# Designing a nanobody against the molybdopterin synthase sulfur carrier subunit

A leucine on a β-strand marks this site on the target, the molybdopterin synthase sulfur carrier subunit. Other nonpolar side chains surround it, and charged residues lie at the edges.

Target sequence: MTTIRVVLPAPLRTMVGLEREVDVTVQGEVTQRAVLDVLEREYPALLGTIRGRADGRRRAFIRFFACEEDLSHEDPDAPLPEAVVAGREPYIVLGAMAGG

Starting nanobody (VHH): QVQLQESGGGLVQAGGSLRLSCAASGGTSIFNTMGWFRQAPGKEREFVAASLQDVDFTYYADSVRGRFTISRDNAKNTVYLEMNSLKPEDTAVYYCAAISDQSYLFIDEEEYDFWGQGTQVTVSS

Co-folded model of the target and the binder:
């Protein structure tokens, strides 16, 4: 099991009552999909805010970053960078909620 | 009324360094997102770097990654751009900008509500 530091932007943190980074524990291979799957399971209010509920695709105004790289267009099943897996760097979700 | 004021531009030889500063005044608090853009003669304004305070995140355009560093001094309400290993292609007017709302679309210049007047950086070959 691997603990991943996940950073959420203020609008999403407010929805789920988080004040800081949230730790997400992943079994098996650590990928973007695996992290987001656990995050949405632990915090169901996030369903549909990061990925579409029907298609599971990243929403247009959402970006994913780690280690100063934009991961938004990477294969969601590719392993996350070693520094993220080791807990040295966070996995970062950025974006605004649709609508105003 | 918020004002952004850049300083530190000038003429420098290729391979040299400059440090740009952008002081924010007239507001009540520091902006979460501040960034730098540049516009070379005859070109569209382009993203250079951004700093997002609430997530402790910095990001750079590919053309400057590894050479430029954005940083903040919240006590002075100031953002900096350290520019190293400068190239003639870095010649441009550099603009400081800030996002006033909760947008995290920091690459898109249309998301920035406040802009400085710009400071000229000229890199001679």
């Amino acid at each position: 099991m691997t603990t991943i530091r996940v950073v959420l932007p203020a609008p999403l943190r407010t929805m789920v009552g988080l004040e800081r980074e949230v730790d997400v524990t992943v079994q098996g291979e650590v990928t973007q999909r695996a992290v987001l799957d656990v995050l949405e399971r632990e915090y169901p209010a996030l369903l549909g805010t990061i990925r579409g509920r029907a298609d599971g695709r990243r929403r247009a105004f959402i970006r994913f970053f780690a280690c100063e790289e934009d991961l938004s267009h990477e294969d969601p099943d590719a392993p996350l960078p070693e520094a993220v897996v080791a807990g040295r760097e966070p996995y970062i979700v950025l974006g605004a909620m649709a609508g105003g | 009324q918020v004002q952004l004021q850049e300083s530190g531009g000038g003429l420098v030889q290729a391979g040299g360094s400059l440090r740009l500063s952008c002081a924010a005044s007239g507001g009540t608090s520091i902006f979460n997102t501040m960034g730098w853009f540049r516009q070379a003669p005859g070109k569209e304004r382009e993203f250079v770097a951004a700093s997002l305070q609430d997530v402790d995140f910095t990001y750079y355009a590919d053309s400057v990654r590894g050479r430029f560093t954005i940083s903040r001094d919240n006590a002075k309400n100031t953002v900096y751009l350290e520019m190293n290993s400068l190239k003639p292609e870095d010649t441009a007017v550099y603009y400081c900008a800030a996002i006033s709302d909760q947008s995290y679309l920091f690459i898109d210049e249309e998301e920035y509500d406040f802009w400085g007047q710009g400071t000229q950086v000229t890199v001679s070959s």

Every structure and every effect on binding described here is computed, not measured. Numbering runs sequentially along each chain and follows no antibody scheme. Substitutions are always in the binder, and each mutant is compared with the baseline, the best design so far.

## V55T + Y104F

Problem: What happens with V55T in CDR2 and Y104F in CDR3?

Solution: The mutant scores below the baseline. Binder V55 rests on target V7 and L94, while binder Y104 lies against target P9, P11, L94 and G95 and hydrogen-bonds to the A10 backbone. The mutant cannot be placed reliably. Adding a hydroxyl at a nonpolar contact or removing the tyrosine's could each be responsible.

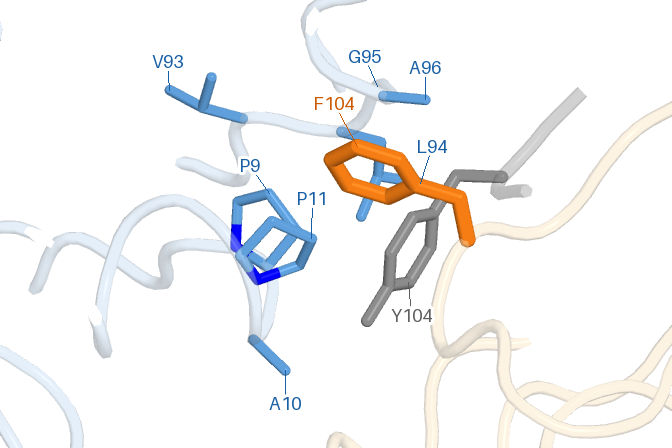
Y104F is laid onto the earlier pose, with the old side chain gray, the new one orange, and target residues including P9, A10, P11 and L94 blue. The close-ups each come from a single predicted structure, whose polar contacts are dashed; the text follows the consensus of the predictions, so the two can differ.

## L52F + F57Y + L105P

Problem: How does L52F + F57Y in CDR2 fare with L105P in CDR3?

Solution: Predicted affinity decreases, and the binding geometry becomes uncertain. In the baseline, binder L52 touches target L94, binder F57 covers target F65, I92 and L94, and binder L105 grazes target F61. Added bulk in CDR2 or a proline constraining CDR3 may disturb the fit.

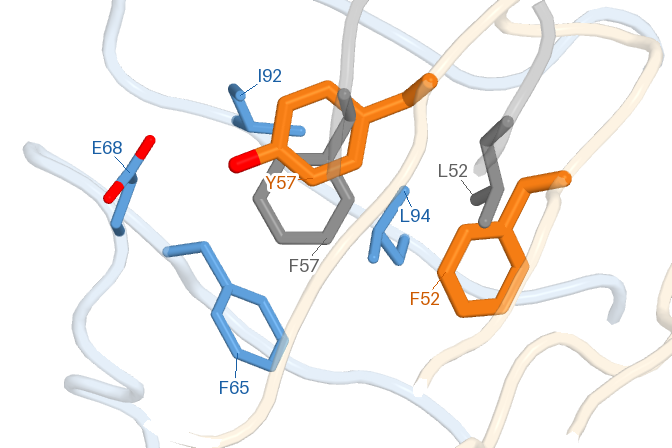
F57Y and L52F appear beside target F65, E68, I92 and L94.

## F106H

Problem: What does F106H in CDR3 do alone?

Solution: It is predicted to diminish binding. Binder F106 sits against target F65, whereas the histidine mutant has no dependable placement. A smaller, more polar ring probably suits this hydrophobic partner less well.

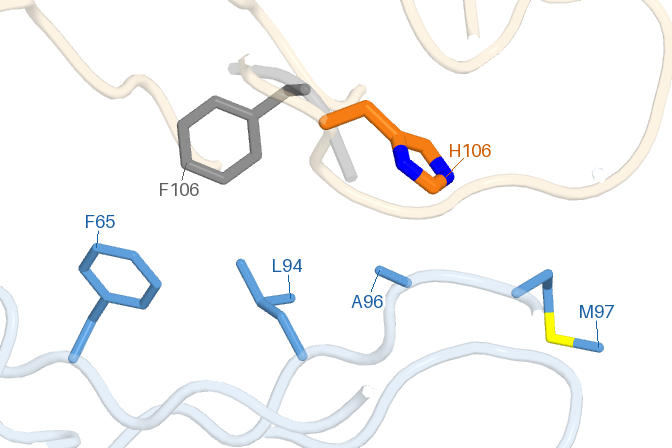
F106H is shown with target F65, L94, A96 and M97.

## F57I + Y59F

Problem: What follows from F57I + Y59F in CDR2?

Solution: The mutant is less likely to bind, by the model. Both original rings meet target F65, and binder F57 also reaches target I92 and L94. Without a trustworthy structure, the branched isoleucine and the missing hydroxyl both remain possible causes.

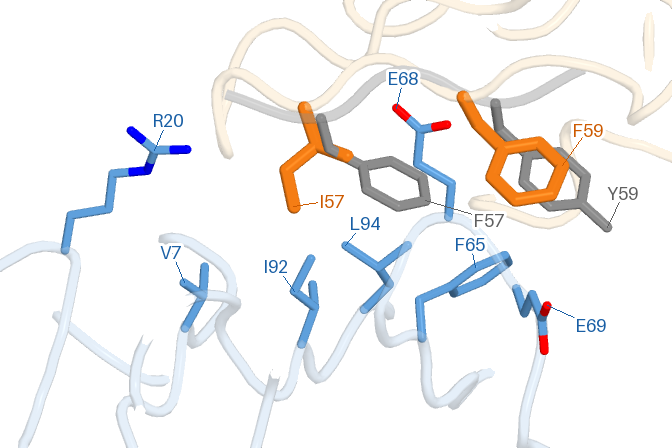
Y59F and F57I appear near target F65, E68, E69, I92 and L94.

## V55I + F57L + Y59L

Problem: How does the all-aliphatic CDR2 set V55I + F57L + Y59L compare?

Solution: It scores below the baseline, with its position unresolved. The original residues together span target V7, F65, I92 and L94. All the replacements are hydrophobic, so that property alone seems insufficient, though no single substitution can be blamed.

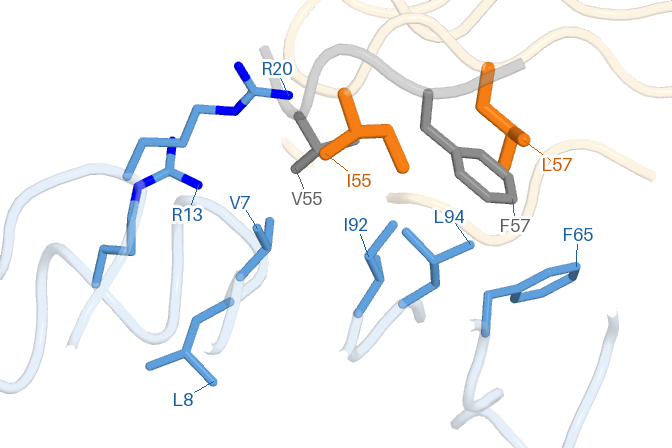
V55I and F57L are drawn with target V7, F65, I92 and L94.

## D101T

Problem: What is the effect of D101T in CDR3?

Solution: Predicted affinity increases, and D101T joins the baseline. Neither side chain makes a lasting target contact, and binder L52 loosens against target L94. The contacts do not explain the gain, although removing a charge might alter the loop's preferred shape.

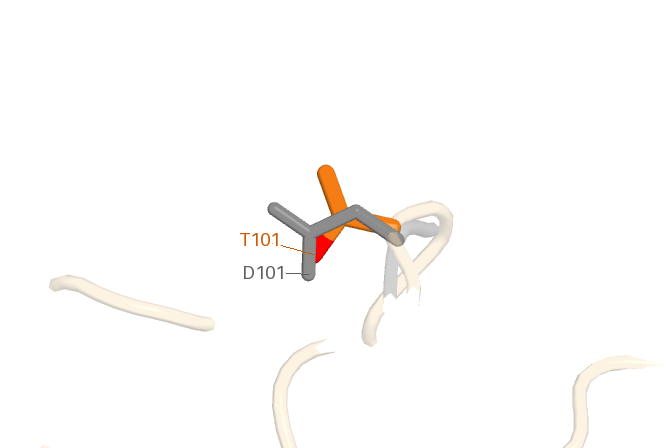
D101T is shown with no target residue close enough to draw.

## I99V + S103G

Problem: What comes of trimming CDR3 side chains with I99V + S103G?

Solution: The mutant scores far below the baseline and has no clear binding mode. Binder I99 has no persistent target contact, and binder S103 only brushes target A96. Such sparse contacts cannot explain the drop; reduced loop support or extra flexibility might.

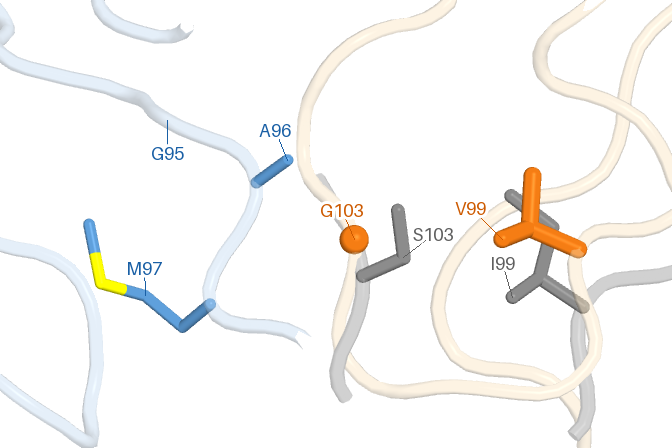
S103G and I99V appear with target G95, A96 and M97.

## F57G + L105R

Problem: How does F57G in CDR2 combine with L105R in CDR3?

Solution: Predicted affinity falls sharply. Binder F57 covers target F65, I92 and L94, and binder L105 now leans on target A96. No reliable complex emerges, plausibly because glycine removes a large nonpolar surface while arginine brings charge to a nonpolar contact.

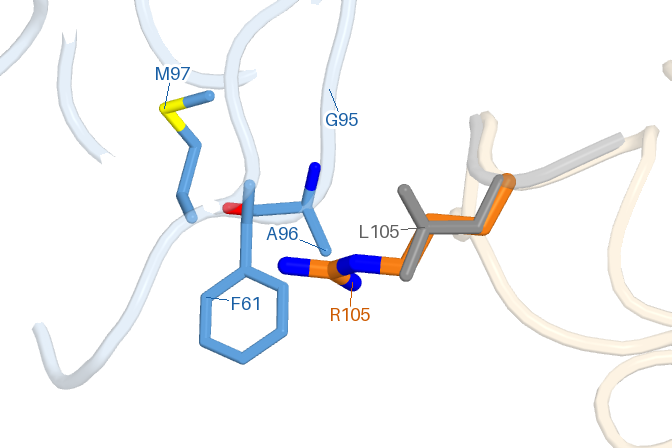
L105R is laid onto the earlier pose beside target F61, G95, A96 and M97.

## L52I + F57L + I107T

Problem: What results from L52I + F57L in CDR2 with I107T in CDR3?

Solution: The combination is predicted to boost binding, and all three substitutions carry forward. Binder L57 keeps target F65 and I92 but gives up L94. Binder position 52 still only skims target L94, and position 107 remains without a steady partner.

Nearby, binder D54 trades its salt bridge with target R13 for a hydrogen bond from its own backbone, and also bonds to the target A10 backbone. Binder V55 gains target P9, while binder Y104 loses its A10 bond and binder L105 its hold on target A96. CDR2 may be settling into a better position, but no substitution earns the credit alone.

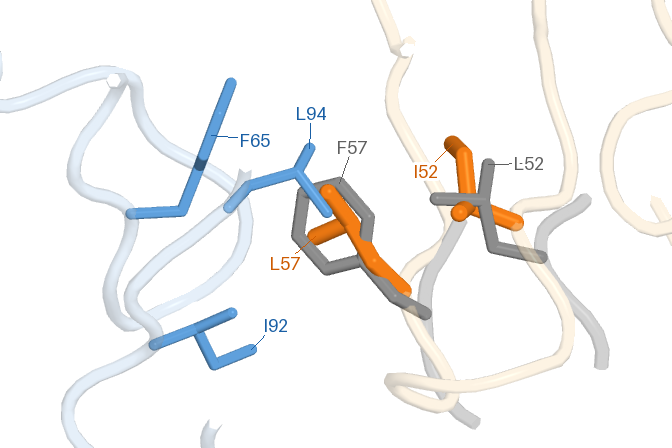
F57L and L52I are shown against target F65, I92 and L94.

## I52V + F106V

Problem: What happens with I52V in CDR2 and F106V in CDR3?

Solution: By the model, binding becomes much less likely. Binder I52 makes only glancing contact with target L94, but binder F106 presses against target F65 and L94. Losing that ring is the likelier cause, though the mutant's placement is too uncertain to confirm it.

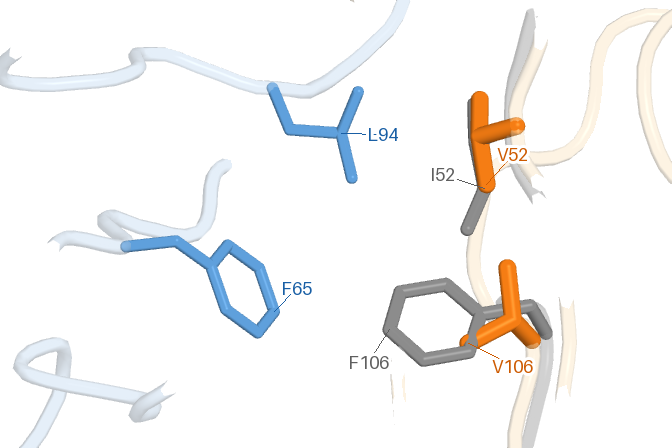
F106V and I52V are overlaid on the earlier pose with target F65 and L94.

## Q53N + T58R

Problem: How does Q53N + T58R in CDR2 perform?

Solution: It scores above the baseline and replaces it. Binder T58's hydrogen bond to target E68 becomes a salt bridge from R58. Binder Q53 grazes target R20, whereas N53 has no steady contact here, and binder Y59 loses its packing against target E68 and E69. The new charge pair is a plausible source of the gain, but it is not tested alone.

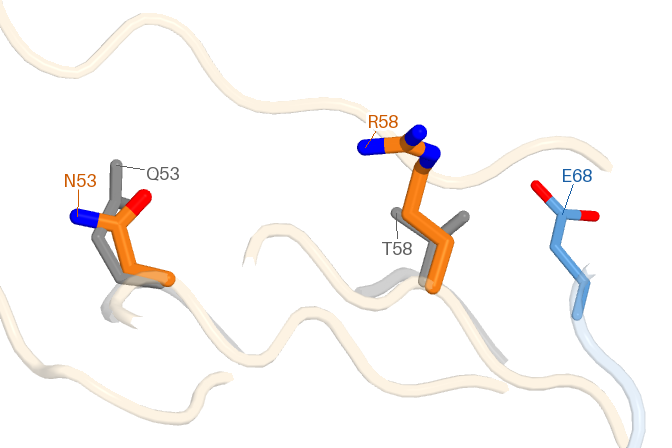
T58R and Q53N appear with target E68.

## S103G + D108E

Problem: What does S103G + D108E do in CDR3?

Solution: Predicted affinity decreases. Neither position holds a target contact before or after, so the contacts offer no explanation. S103G also features in an earlier losing mutant, suggesting that glycine may loosen the loop.

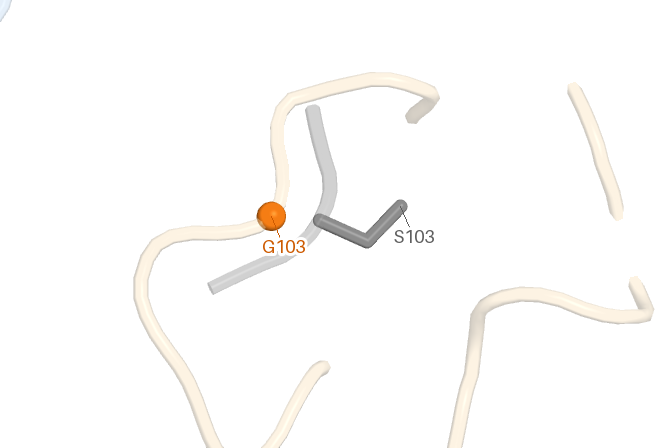
S103G is shown with no target residue within drawing range.

## N32D + D108E

Problem: What if D108E is paired with N32D in CDR1?

Solution: This mutant is more likely to bind, by the model, and both substitutions are kept. Neither position engages the target steadily, before or after. Binder D54 regains its salt bridge to target R13 in place of the backbone bond, binder Y59 meets target E69 again, and binder Y104 exchanges target P9 for F61. The benefit appears indirect, and D108E is evidently tolerated in this pairing.

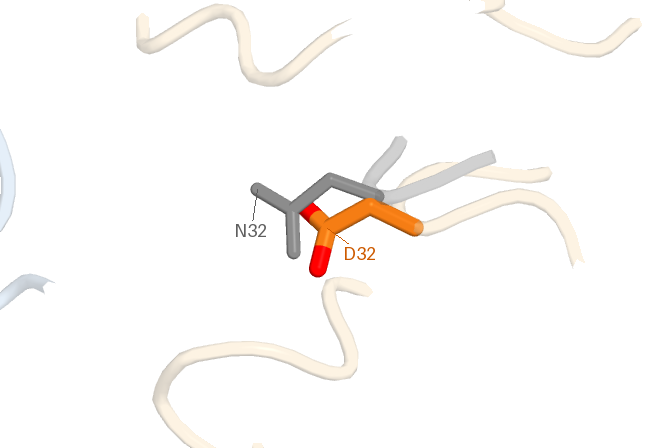
N32D is shown with no target residue near enough to include.

## Y59T

Problem: How does Y59T in CDR2 compare?

Solution: It scores below the baseline. Binder Y59 stretches across target F65, E69 and D70. Threonine keeps F65 and hydrogen-bonds to the target E68 backbone, but loses E69 and D70; the salt bridge from binder framework R65 to target E69 also disappears. The new bond apparently cannot replace the ring's reach.

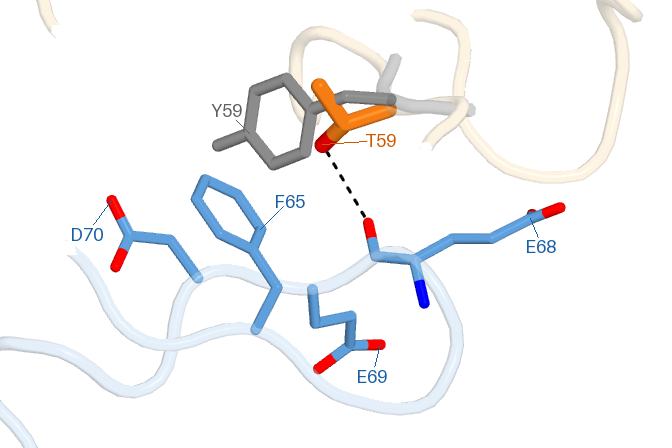
Y59T appears beside target F65, E68, E69 and D70.

## R58G + Y59F

Problem: What follows from R58G + Y59F in CDR2?

Solution: The pair is predicted to diminish binding greatly, leaving no convincing arrangement. Glycine cannot form binder R58's salt bridge with target E68, and phenylalanine removes the hydroxyl from a ring lying against target F65, E69 and D70. Both probably weaken the match to this acidic loop.

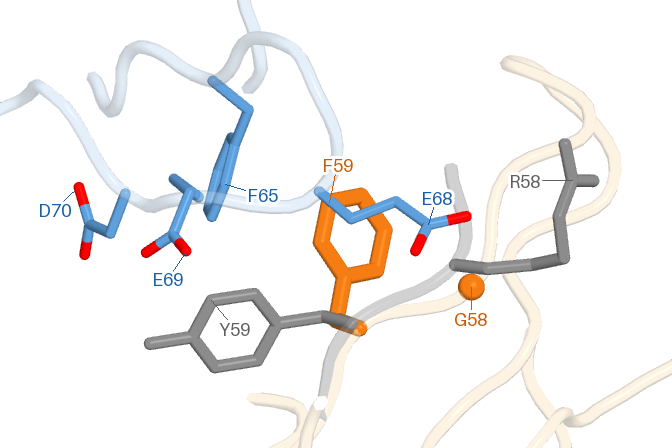
Y59F and R58G are laid onto the earlier pose near target F65, E68, E69 and D70.

## S29F + N53Q + Q102L

Problem: What comes of S29F + N53Q + Q102L, one substitution in each CDR?

Solution: Predicted affinity is about unchanged, so the baseline stays. Binder L102 nestles against target P11 and L94, which Q102 only brushes, and binder D54 gains target P9. However, Q53 lacks the backbone hydrogen bond that binder N53 now makes to target R20. Binder position 29 remains unengaged. The gains and the loss may cancel.

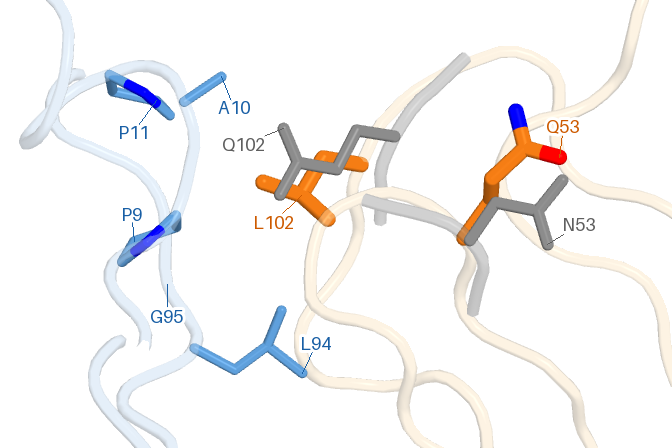
Q102L and N53Q are shown with target P9, A10, P11, L94 and G95.

## V55T + D56E

Problem: How does V55T + D56E in CDR2 fare?

Solution: It scores far below the baseline. Binder V55 fits among target V7, P9, I92 and L94, while threonine retains only V7 and I92. Binder E56 forms a salt bridge with target R20, which D56 merely grazes, and binder I52 closes on target L94. Meanwhile, binder Y59 and R65 lose their packing against target D70 and E69, respectively. Both mutants containing V55T lose, suggesting that this nonpolar spot disfavors a hydroxyl.

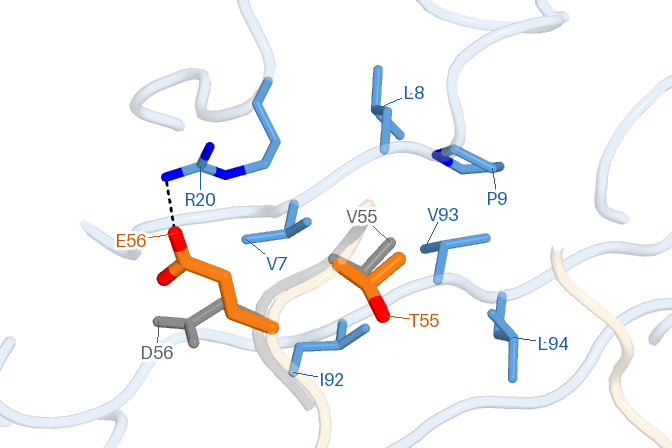
V55T and D56E appear among target V7, P9, R20, I92 and L94.

## V55W + Y104I

Problem: What happens with V55W in CDR2 and Y104I in CDR3?

Solution: Predicted affinity drops steeply, and the mutant cannot be positioned with confidence. Tryptophan may be too large for valine's place among target V7, P9, I92 and L94. Isoleucine may also fail to cover target F61, L94, G95 and A96 as binder Y104 does.

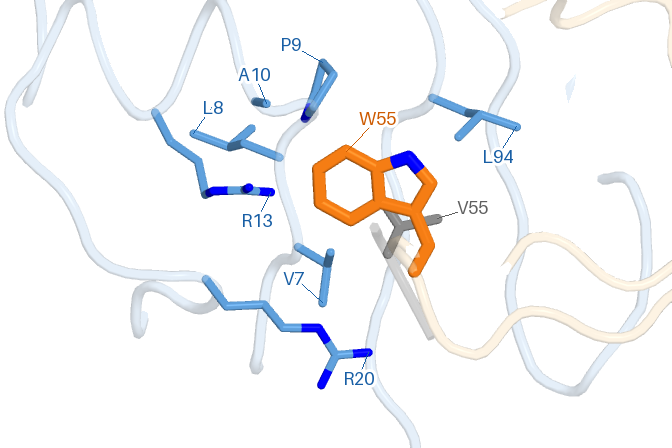
V55W is drawn with target V7, P9, R13, R20 and L94.

## The final design

The best design carries N32D + L52I + Q53N + F57L + T58R + D101T + I107T + D108E. It scores far above the start, and its interface is predicted with confidence.

Final sequence: QVQLQESGGGLVQAGGSLRLSCAASGGTSIFDTMGWFRQAPGKEREFVAASINDVDLRYYADSVRGRFTISRDNAKNTVYLEMNSLKPEDTAVYYCAAISTQSYLFTEEEEYDFWGQGTQVTVSS

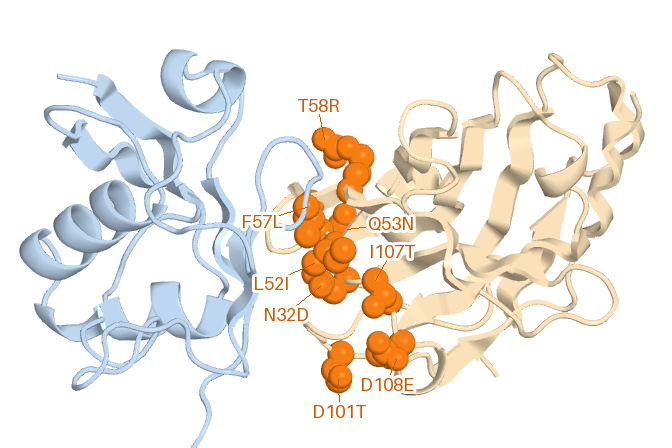
The final complex shows the target in pale blue and the binder in pale orange, with side chains that differ from the start as orange spheres.

## What this target wants

The predictions favor a nonpolar center with matched charges around it. In the center, compact binder V55 fits target V7, P9, I92 and L94, and hydrophobic binder L57 covers target F65 and I92. Aromatic rings are favored at binder Y104, over target F61 and L94 through A96, and at binder F106, against target F65 and L94.

At the acidic edge, binder R58 and R65 pair with target E68 and E69, supported by binder Y59 and Y60. At the basic edge, binder D54 pairs with target R13 and bonds to the A10 backbone, while the backbones of binder N53 and D54 hydrogen-bond to target R20.

Single substitutions argue against histidine at binder position 106 and threonine at 59. With less certainty, combined ones argue against polarity or bulk at 55, replacing Y104, and glycine at 57, 58 or 103. Loop positions without steady target contacts are also worth exploring, since D101T alone raises predicted affinity.